Researcher: The target is a bacterial addiction module toxin, with this sequence: MYQVKFTSAFKKSYKRIKKRGLEMALLDEVIEKLRLGQTLEEKYRDHELKGNFVGFRECHIKPDWLLIYLIEDDILTLTLADTGSHADLFKM

Our 90-residue minibinder starts as: MSSREEIEAEIERLKEELLEALKKFFESPKEEREAKKAIEEMIKSGEGKGLRAYVFGIFFDGPGNSEADYNRLMNIASQIVELIDERKRQ

This is the structural model for those sequences.
């Protein structure tokens, strides 16, 4: 079980996603699975990011709804780095 | 003593703990009363997954939300959900 932390970017993105009317229960569900150390099902397409994002992981709440997170096992911490569509996170 | 009675007593205790932890997120007594009613209804009807989502929303929409508060609130909510699921099996 991990202690959850979140960035200011995540908090801003949360508000944006909620405003779009997306089902925030789906986000809560994925965060809880990660907090409990559960392996995410294949549908979430969970994978490690590369390059400047070494250590960060990405999973799909929905096909175009991403959660970017970091797990630090040595301090039992789950950091919620950002969330949103691919465009939100990697483009405009 | 029935395990059902023990489960219900523990749910009640955790509910009170959850409501106490949520207190600082309400801007008015009306909001607090509405949250208490909603939580009690979800517990009674067995809507455990709805309960977590409800607490999650209160936390992120509320003022002065901290990481310590998130971890406390969601851990209590998860324990209630686990007991609700256990109650269904009794």
């Amino acid at each position: 079980m991990y202690q959850v932390k979140f960035t200011s970017a995540f908090k801003k993105s949360y508000k944006r996603i909620k405003k779009r009317g997306l089902e925030m229960a789906l986000l809560d569900e994925v965060i809880e699975k990660l907090r409990l150390g559960q392996t995410l099902e294949e549908k979430y397409r969970d994978h490690e990011l590369k390059g400047n994002f070494v250590g960060f992981r990405e999973c799909h709440i929905k096909p175009d709804w991403l959660l970017i997170y970091l797990i630090e096992d040595d301090i039992l911490t789950l950091t919620l780095a950002d969330t949103g569509s691919h465009a939100d996170l990697f483009k405009m | 003593m029935s395990s059902r009675e023990e489960i219900e007593a523990e749910i009640e205790r955790l509910k009170e703990e959850l409501l106490e932890a949520l207190k600082k997120f309400f801007e008015s007594p009306k909001e607090e009363r509405e949250a208490k009613k909603a939580i009690e209804e979800m517990i009674k009807s067995g809507e455990g997954k709805g309960l977590r989502a409800y607490v999650f929303g209160i936390f992120f929409d509320g003022p002065g939300n901290s990481e310590a508060d998130y971890n406390r609130l969601m851990n209590i909510a998860s324990q209630i959900v686990e007991l609700i699921d256990e109650r269904k099996r009794q």

Where is the site?

Modeller: It spans the target's N-terminal residues and strand, Met1 to Phe6, and helical surfaces from Lys11 to Arg35. All structures and effects here are computed, with no experimental confirmation. The starting design has no reliable pose.

Researcher: The first round mutates binder Arg52 to Asn and Phe60 to Met. Does that cost us binding?

Modeller: Yes, predicted binding falls. Both lie in the binder's third helix, but neither design docks convincingly, so the comparison is uncertain and contacts cannot explain it.

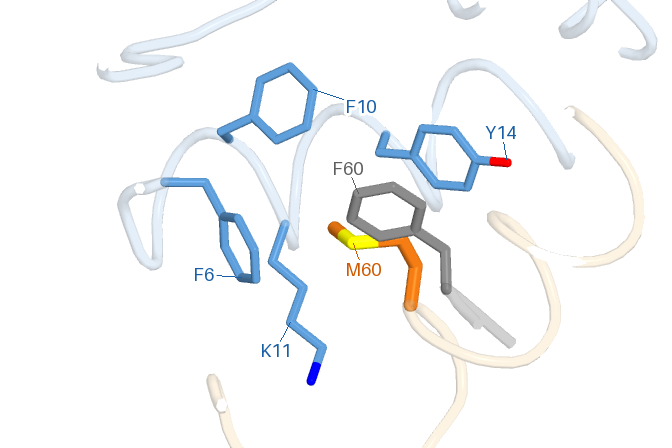
Phe60 to Met near target Phe6, Phe10, Lys11 and Tyr14, with the old side chain gray, the new orange and target residues blue. Here and below, any dashes link polar atoms that lie close in one sampled model; the text counts only contacts that most of the models share.

Researcher: Would Glu67 to Leu, in the fourth helix, loosen the grip?

Modeller: Yes, in the prediction. It trades a charge for a hydrocarbon, but again neither pose is trustworthy enough to interpret.

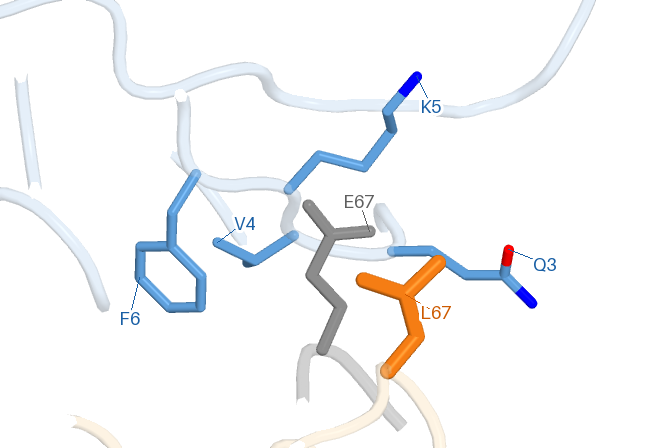
Glu67 to Leu near target Gln3 to Phe6.

Researcher: Characterise the outcome of Phe56 to Thr.

Modeller: Improved predicted binding, making this the baseline. A credible pose appears, with Thr56, in the third helix, against target Tyr14. The large ring may have obstructed docking.

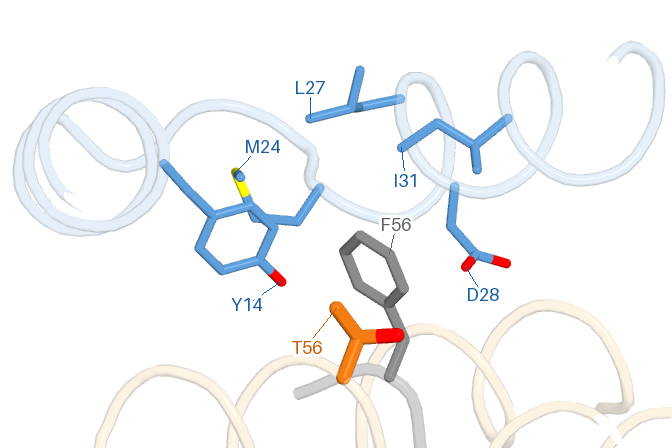
Phe56 to Thr near target Tyr14 and Asp28.

Researcher: Do Phe59 to Pro and Glu67 to Lys together cost us anything?

Modeller: Yes, much predicted binding, and the pose becomes unreliable. Phe59 rests on target Phe6 in the baseline, while Glu67 touches Lys5 and hydrogen-bonds to the Phe6 backbone. Proline could distort the helix and lysine could repel Lys5; their effects are not separated.

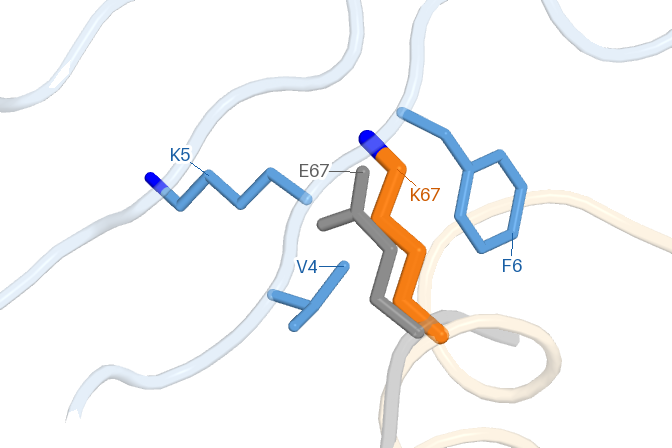
Glu67 to Lys, laid onto the earlier pose, near target Val4, Lys5 and Phe6.

Researcher: Would an Ala53 to Leu variant lose grip?

Modeller: Yes, its modelled grip loosens. This third-helix alanine touches target Ala25, and leucine reaches Met24 too. The extra contact does not pay, perhaps because space is tight.

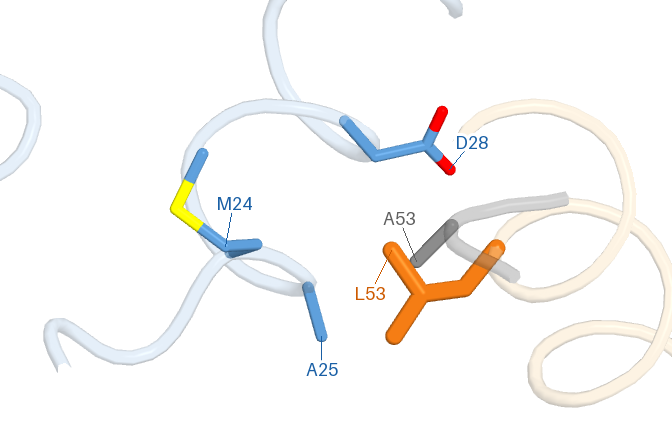
Ala53 to Leu near target Met24, Ala25 and Asp28.

Researcher: How does Lys49 to Arg fare?

Modeller: Predicted binding is badly impaired. Lys49, in the third helix, forms a salt bridge with target Glu29. Arginine keeps the charge, yet no dependable pose remains, which the contacts leave unexplained.

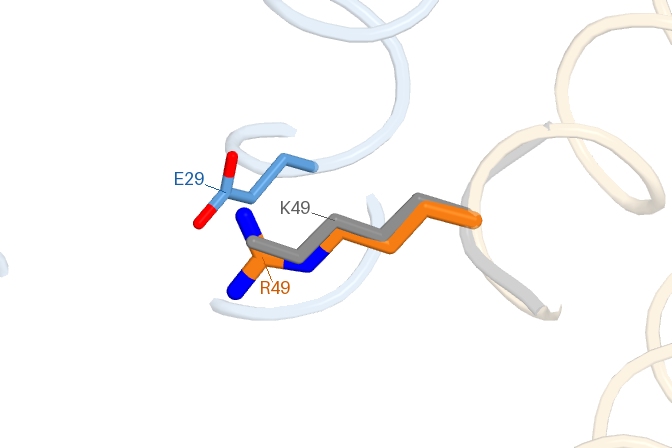
Lys49 to Arg, laid onto the earlier pose, near target Glu29.

Researcher: Is there a cost to Phe60 to Tyr?

Modeller: Yes, a large predicted loss, with docking now uncertain. Phe60 nestles among target Phe6, Phe10, Lys11 and Tyr14. That largely nonpolar patch may have neither room nor a partner for a hydroxyl.

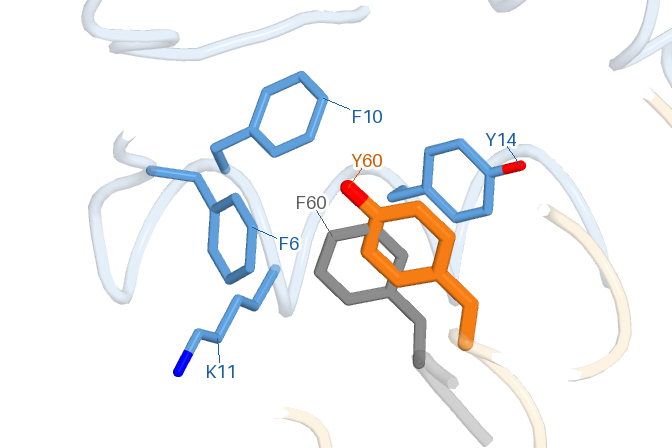
Phe60 to Tyr near target Phe6, Phe10, Lys11 and Tyr14.

Researcher: Would Ser78 to Leu weaken the hold?

Modeller: Yes, greatly, and the model no longer settles on a pose. From the fourth helix, Ser78 hydrogen-bonds to target Glu32 and Arg35. Leucine cannot, and probably crowds those charged groups.

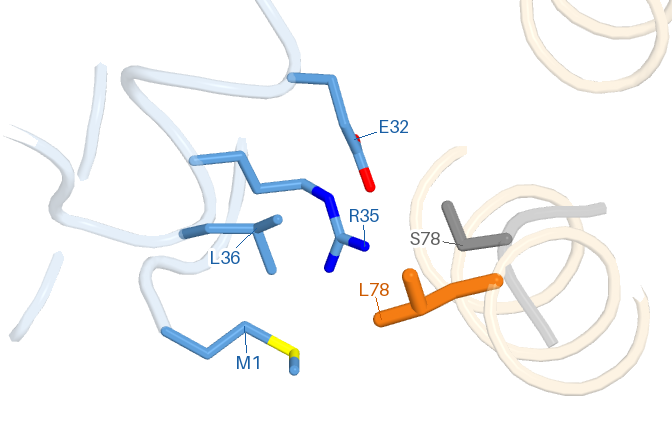
Ser78 to Leu near target Glu32 and Arg35.

Researcher: Characterise Phe60 to Leu.

Modeller: Greatly improved predicted binding, and a new baseline. Leucine keeps target Phe6, Lys11 and Tyr14 but gives up Phe10. Elsewhere, binder Asp61 gains a salt bridge to target Lys15, while binder Lys49 and Arg52 lose theirs to Glu29 and Asp28. The smaller side chain seemingly lets the helix settle differently.

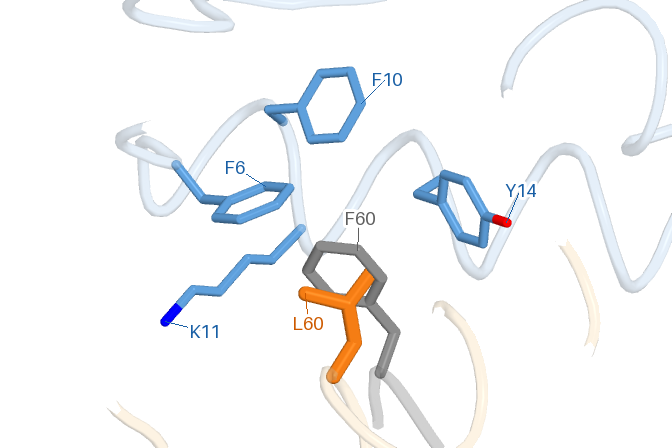
Phe60 to Leu near target Phe6, Phe10, Lys11 and Tyr14.

Researcher: Do Gly50 to Lys and Asn71 to Asp cost us binding?

Modeller: No, predicted binding roughly holds, and the baseline stays. Binder position 50 only grazes target Ala25 either way. Position 71, in the fourth helix, trades a hydrogen bond to the target's Tyr2 backbone for a salt bridge with Arg35, possibly an even exchange.

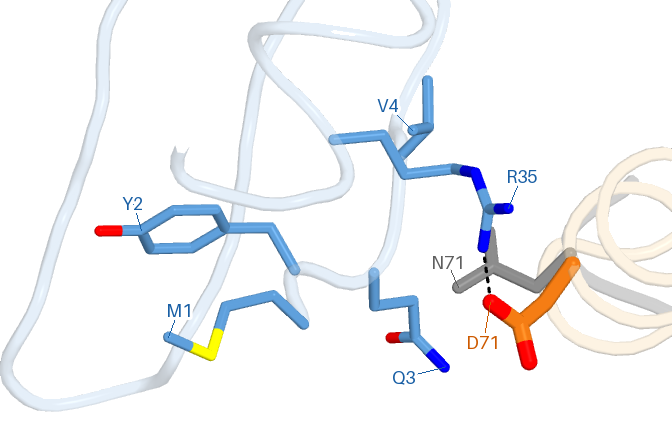
Asn71 to Asp near target Tyr2 and Arg35.

Researcher: With Leu60 to Ile and Glu67 to Asp, would the grip loosen?

Modeller: No, it is predicted to tighten, and both carry forward. Ile60 adds target Lys15 to leucine's contacts. The shorter Asp67 leaves target Val4, stays against Lys5 and gains a hydrogen bond to the Phe6 backbone. Binder Asn65 also gains one to target Lys11, though Asp61 loses its Lys15 bridge. Neither mutation can take sole credit.

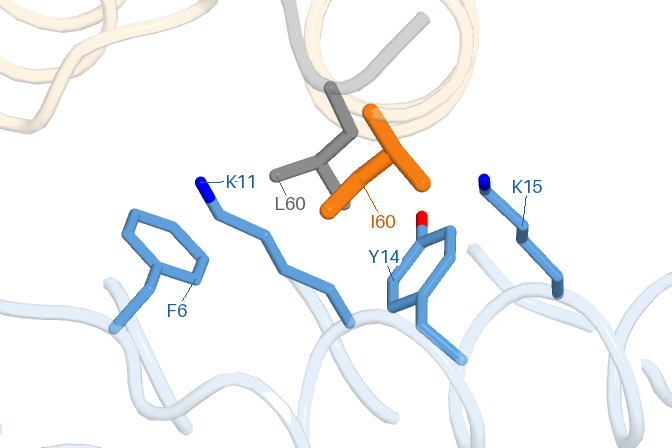
Leu60 to Ile near target Phe6, Lys11, Tyr14 and Lys15.

Researcher: What comes of Asn65 to Phe?

Modeller: Severely impaired binding is predicted. This loop residue's hydrogen bond to target Lys11 becomes mere packing, and binder Met74 loses touch with target Arg35. The lysine seems to prefer a polar partner.

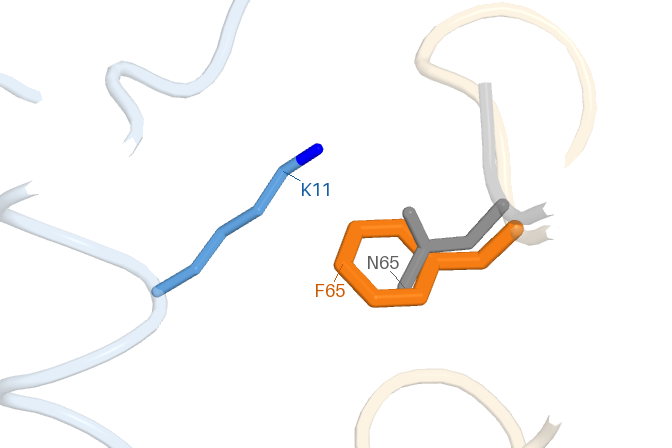
Asn65 to Phe near target Lys11.

Researcher: Does Thr56 to Asp cost anything?

Modeller: Yes, a great deal of predicted binding, along with any clear pose. In the baseline, Thr56 touches target Tyr14 and hydrogen-bonds to Asp28. Aspartate probably brings two negative charges together.

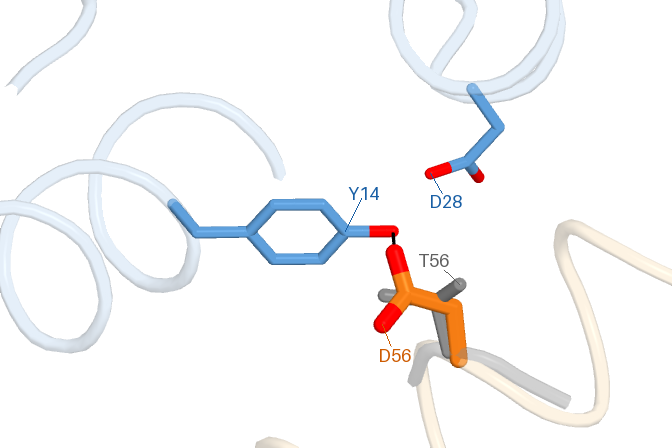
Thr56 to Asp near target Tyr14 and Asp28.

Researcher: Would Ile60 to Met lose grip?

Modeller: Yes, the computed grip slackens. Methionine reaches target Phe10 and leaves Lys15, while binder Thr56 loses its hydrogen bond to target Asp28. Phe60 also reaches Phe10, so a compact, branched side chain may matter more than depth.

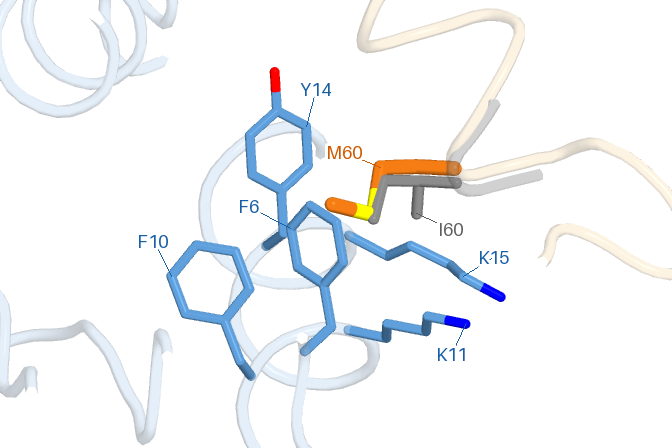
Ile60 to Met near target Phe6, Phe10, Tyr14 and Lys15.

Researcher: Characterise Ala53 to Ser combined with Asn65 to Phe.

Modeller: Strongly impaired predicted binding. Ser53 hydrogen-bonds to target Asp28 but leaves Met24, and Thr56 loses its own bond to Asp28. Phe65 lies against target Phe6 and Lys11, both of which Ile60 loses. Phe65 alone is already very damaging, so serine's effect is unclear.

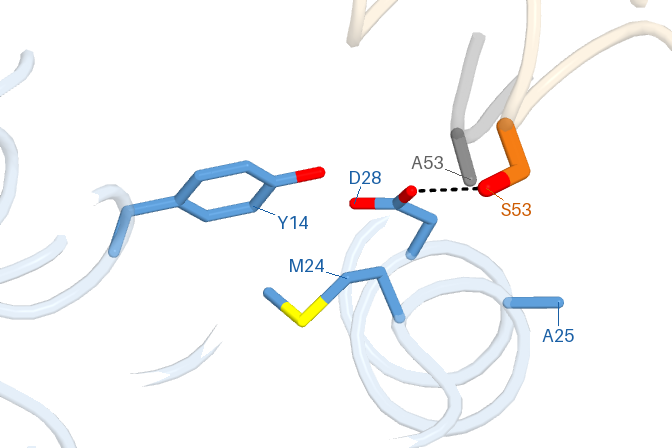
Ala53 to Ser near target Met24, Ala25 and Asp28.

Researcher: Does Gly57 to Pro cost us binding?

Modeller: Yes, predicted binding drops. Glycine only brushes target Tyr14 and Lys18, whereas proline presses against both. However, binder Ala53 loses target Asp28 and Ile60 loses Lys11, suggesting that proline disturbs the third helix.

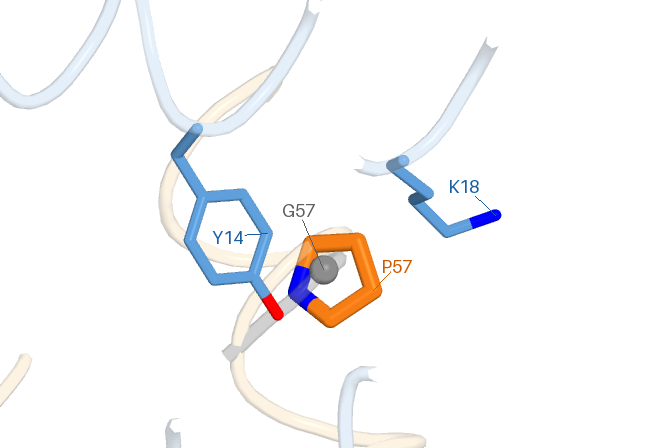
Gly57 to Pro near target Tyr14 and Lys18.

Researcher: Would Arg52 to Glu loosen the grip?

Modeller: Yes, sharply, according to the model. Both side chains lie against target Glu32, but glutamate brings a like charge close to it. Repulsion is the likely cause.

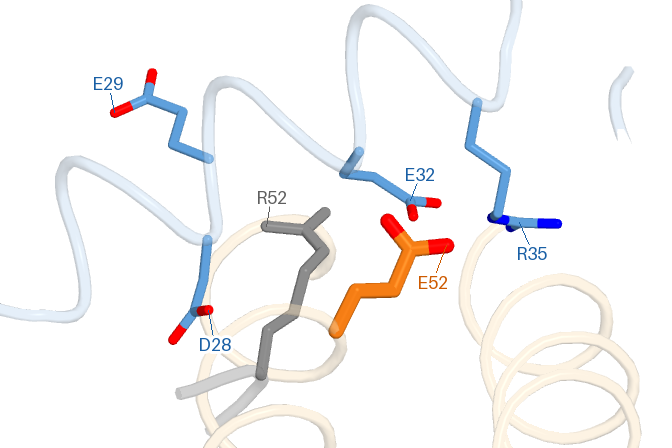
Arg52 to Glu near target Asp28, Glu29 and Glu32.

Researcher: How do Asp67 to Asn and Ser78 to Arg fare together?

Modeller: Predicted binding is much weaker. Asn67 touches target Gln3, Val4 and Lys5 but loses the bond to the Phe6 backbone. Arg78 reaches target Leu36, but gives up the Glu32 hydrogen bond and puts positive charge beside Arg35. Either could be responsible.

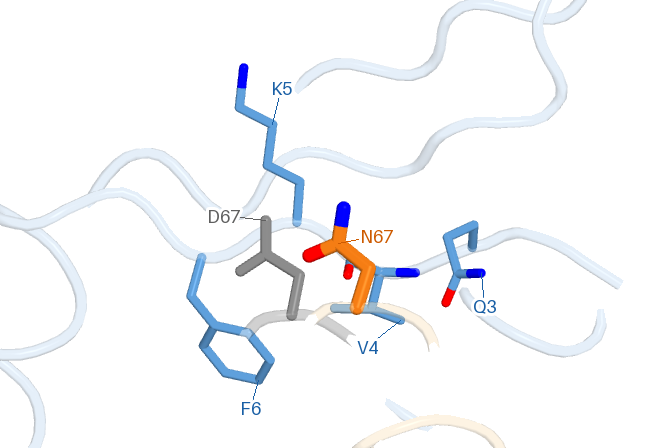
Asp67 to Asn near target Gln3 to Phe6.

Researcher: Is there a cost to Ala53 to Tyr?

Modeller: Yes, a heavy predicted one. Tyrosine keeps target Met24 and Ala25 but loses Asp28, and the hydrogen bond from binder Thr56 to Asp28 goes too. As with leucine, bulk probably fits poorly here.

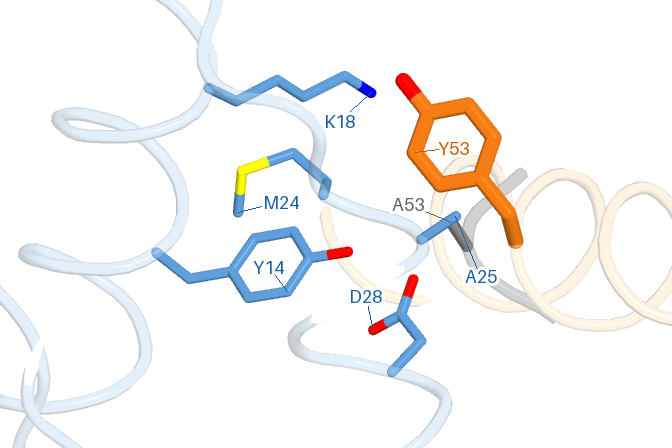
Ala53 to Tyr near target Met24, Ala25 and Asp28.

Researcher: Which design is best overall?

Modeller: The one carrying Phe56 to Thr, Phe60 to Ile and Glu67 to Asp. It has a confidently modelled interface and far better predicted binding than the start: MSSREEIEAEIERLKEELLEALKKFFESPKEEREAKKAIEEMIKSGEGKGLRAYVTGIFIDGPGNSDADYNRLMNIASQIVELIDERKRQ

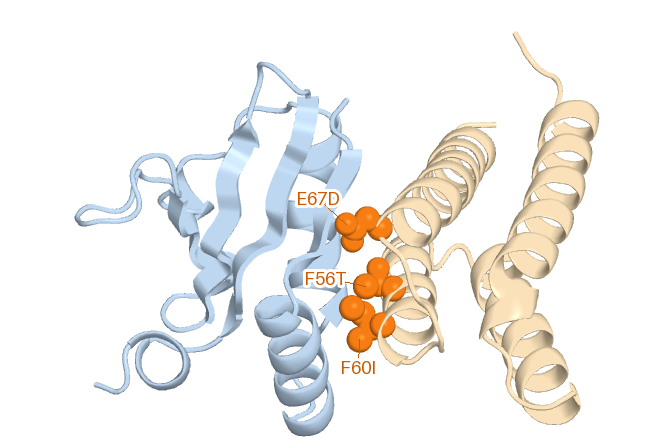
The final complex, with the target pale blue, the binder pale orange and side chains that differ from the start as orange spheres.

Researcher: What does this target want from a binder?

Modeller: The predictions favor compact side chains along the third helix: a branched aliphatic at 60 against target Phe6, Lys11 and Tyr14, a small neutral hydrogen-bonding residue at 56 for Asp28, and alanine at 53 against Met24 and Ala25. Binder Phe59 and Tyr70 add aromatic packing on target Phe6.

Around these, they favor matched polar groups. Binder Arg52 lies by target Glu32, Asp61 pairs with Lys18, Asn65 with Lys11, and Ser78 with Glu32. Binder Asp67 and Asn71 bond to the target strand's backbone, while Met74 and Asn75 meet target Arg35. Several of these are never varied alone, so their importance is less certain.

The predictions argue against bulk at 53, aromatic rings at 56, 60 and 65, leucine at 78, proline in the third helix, and acids facing target Asp28 or Glu32.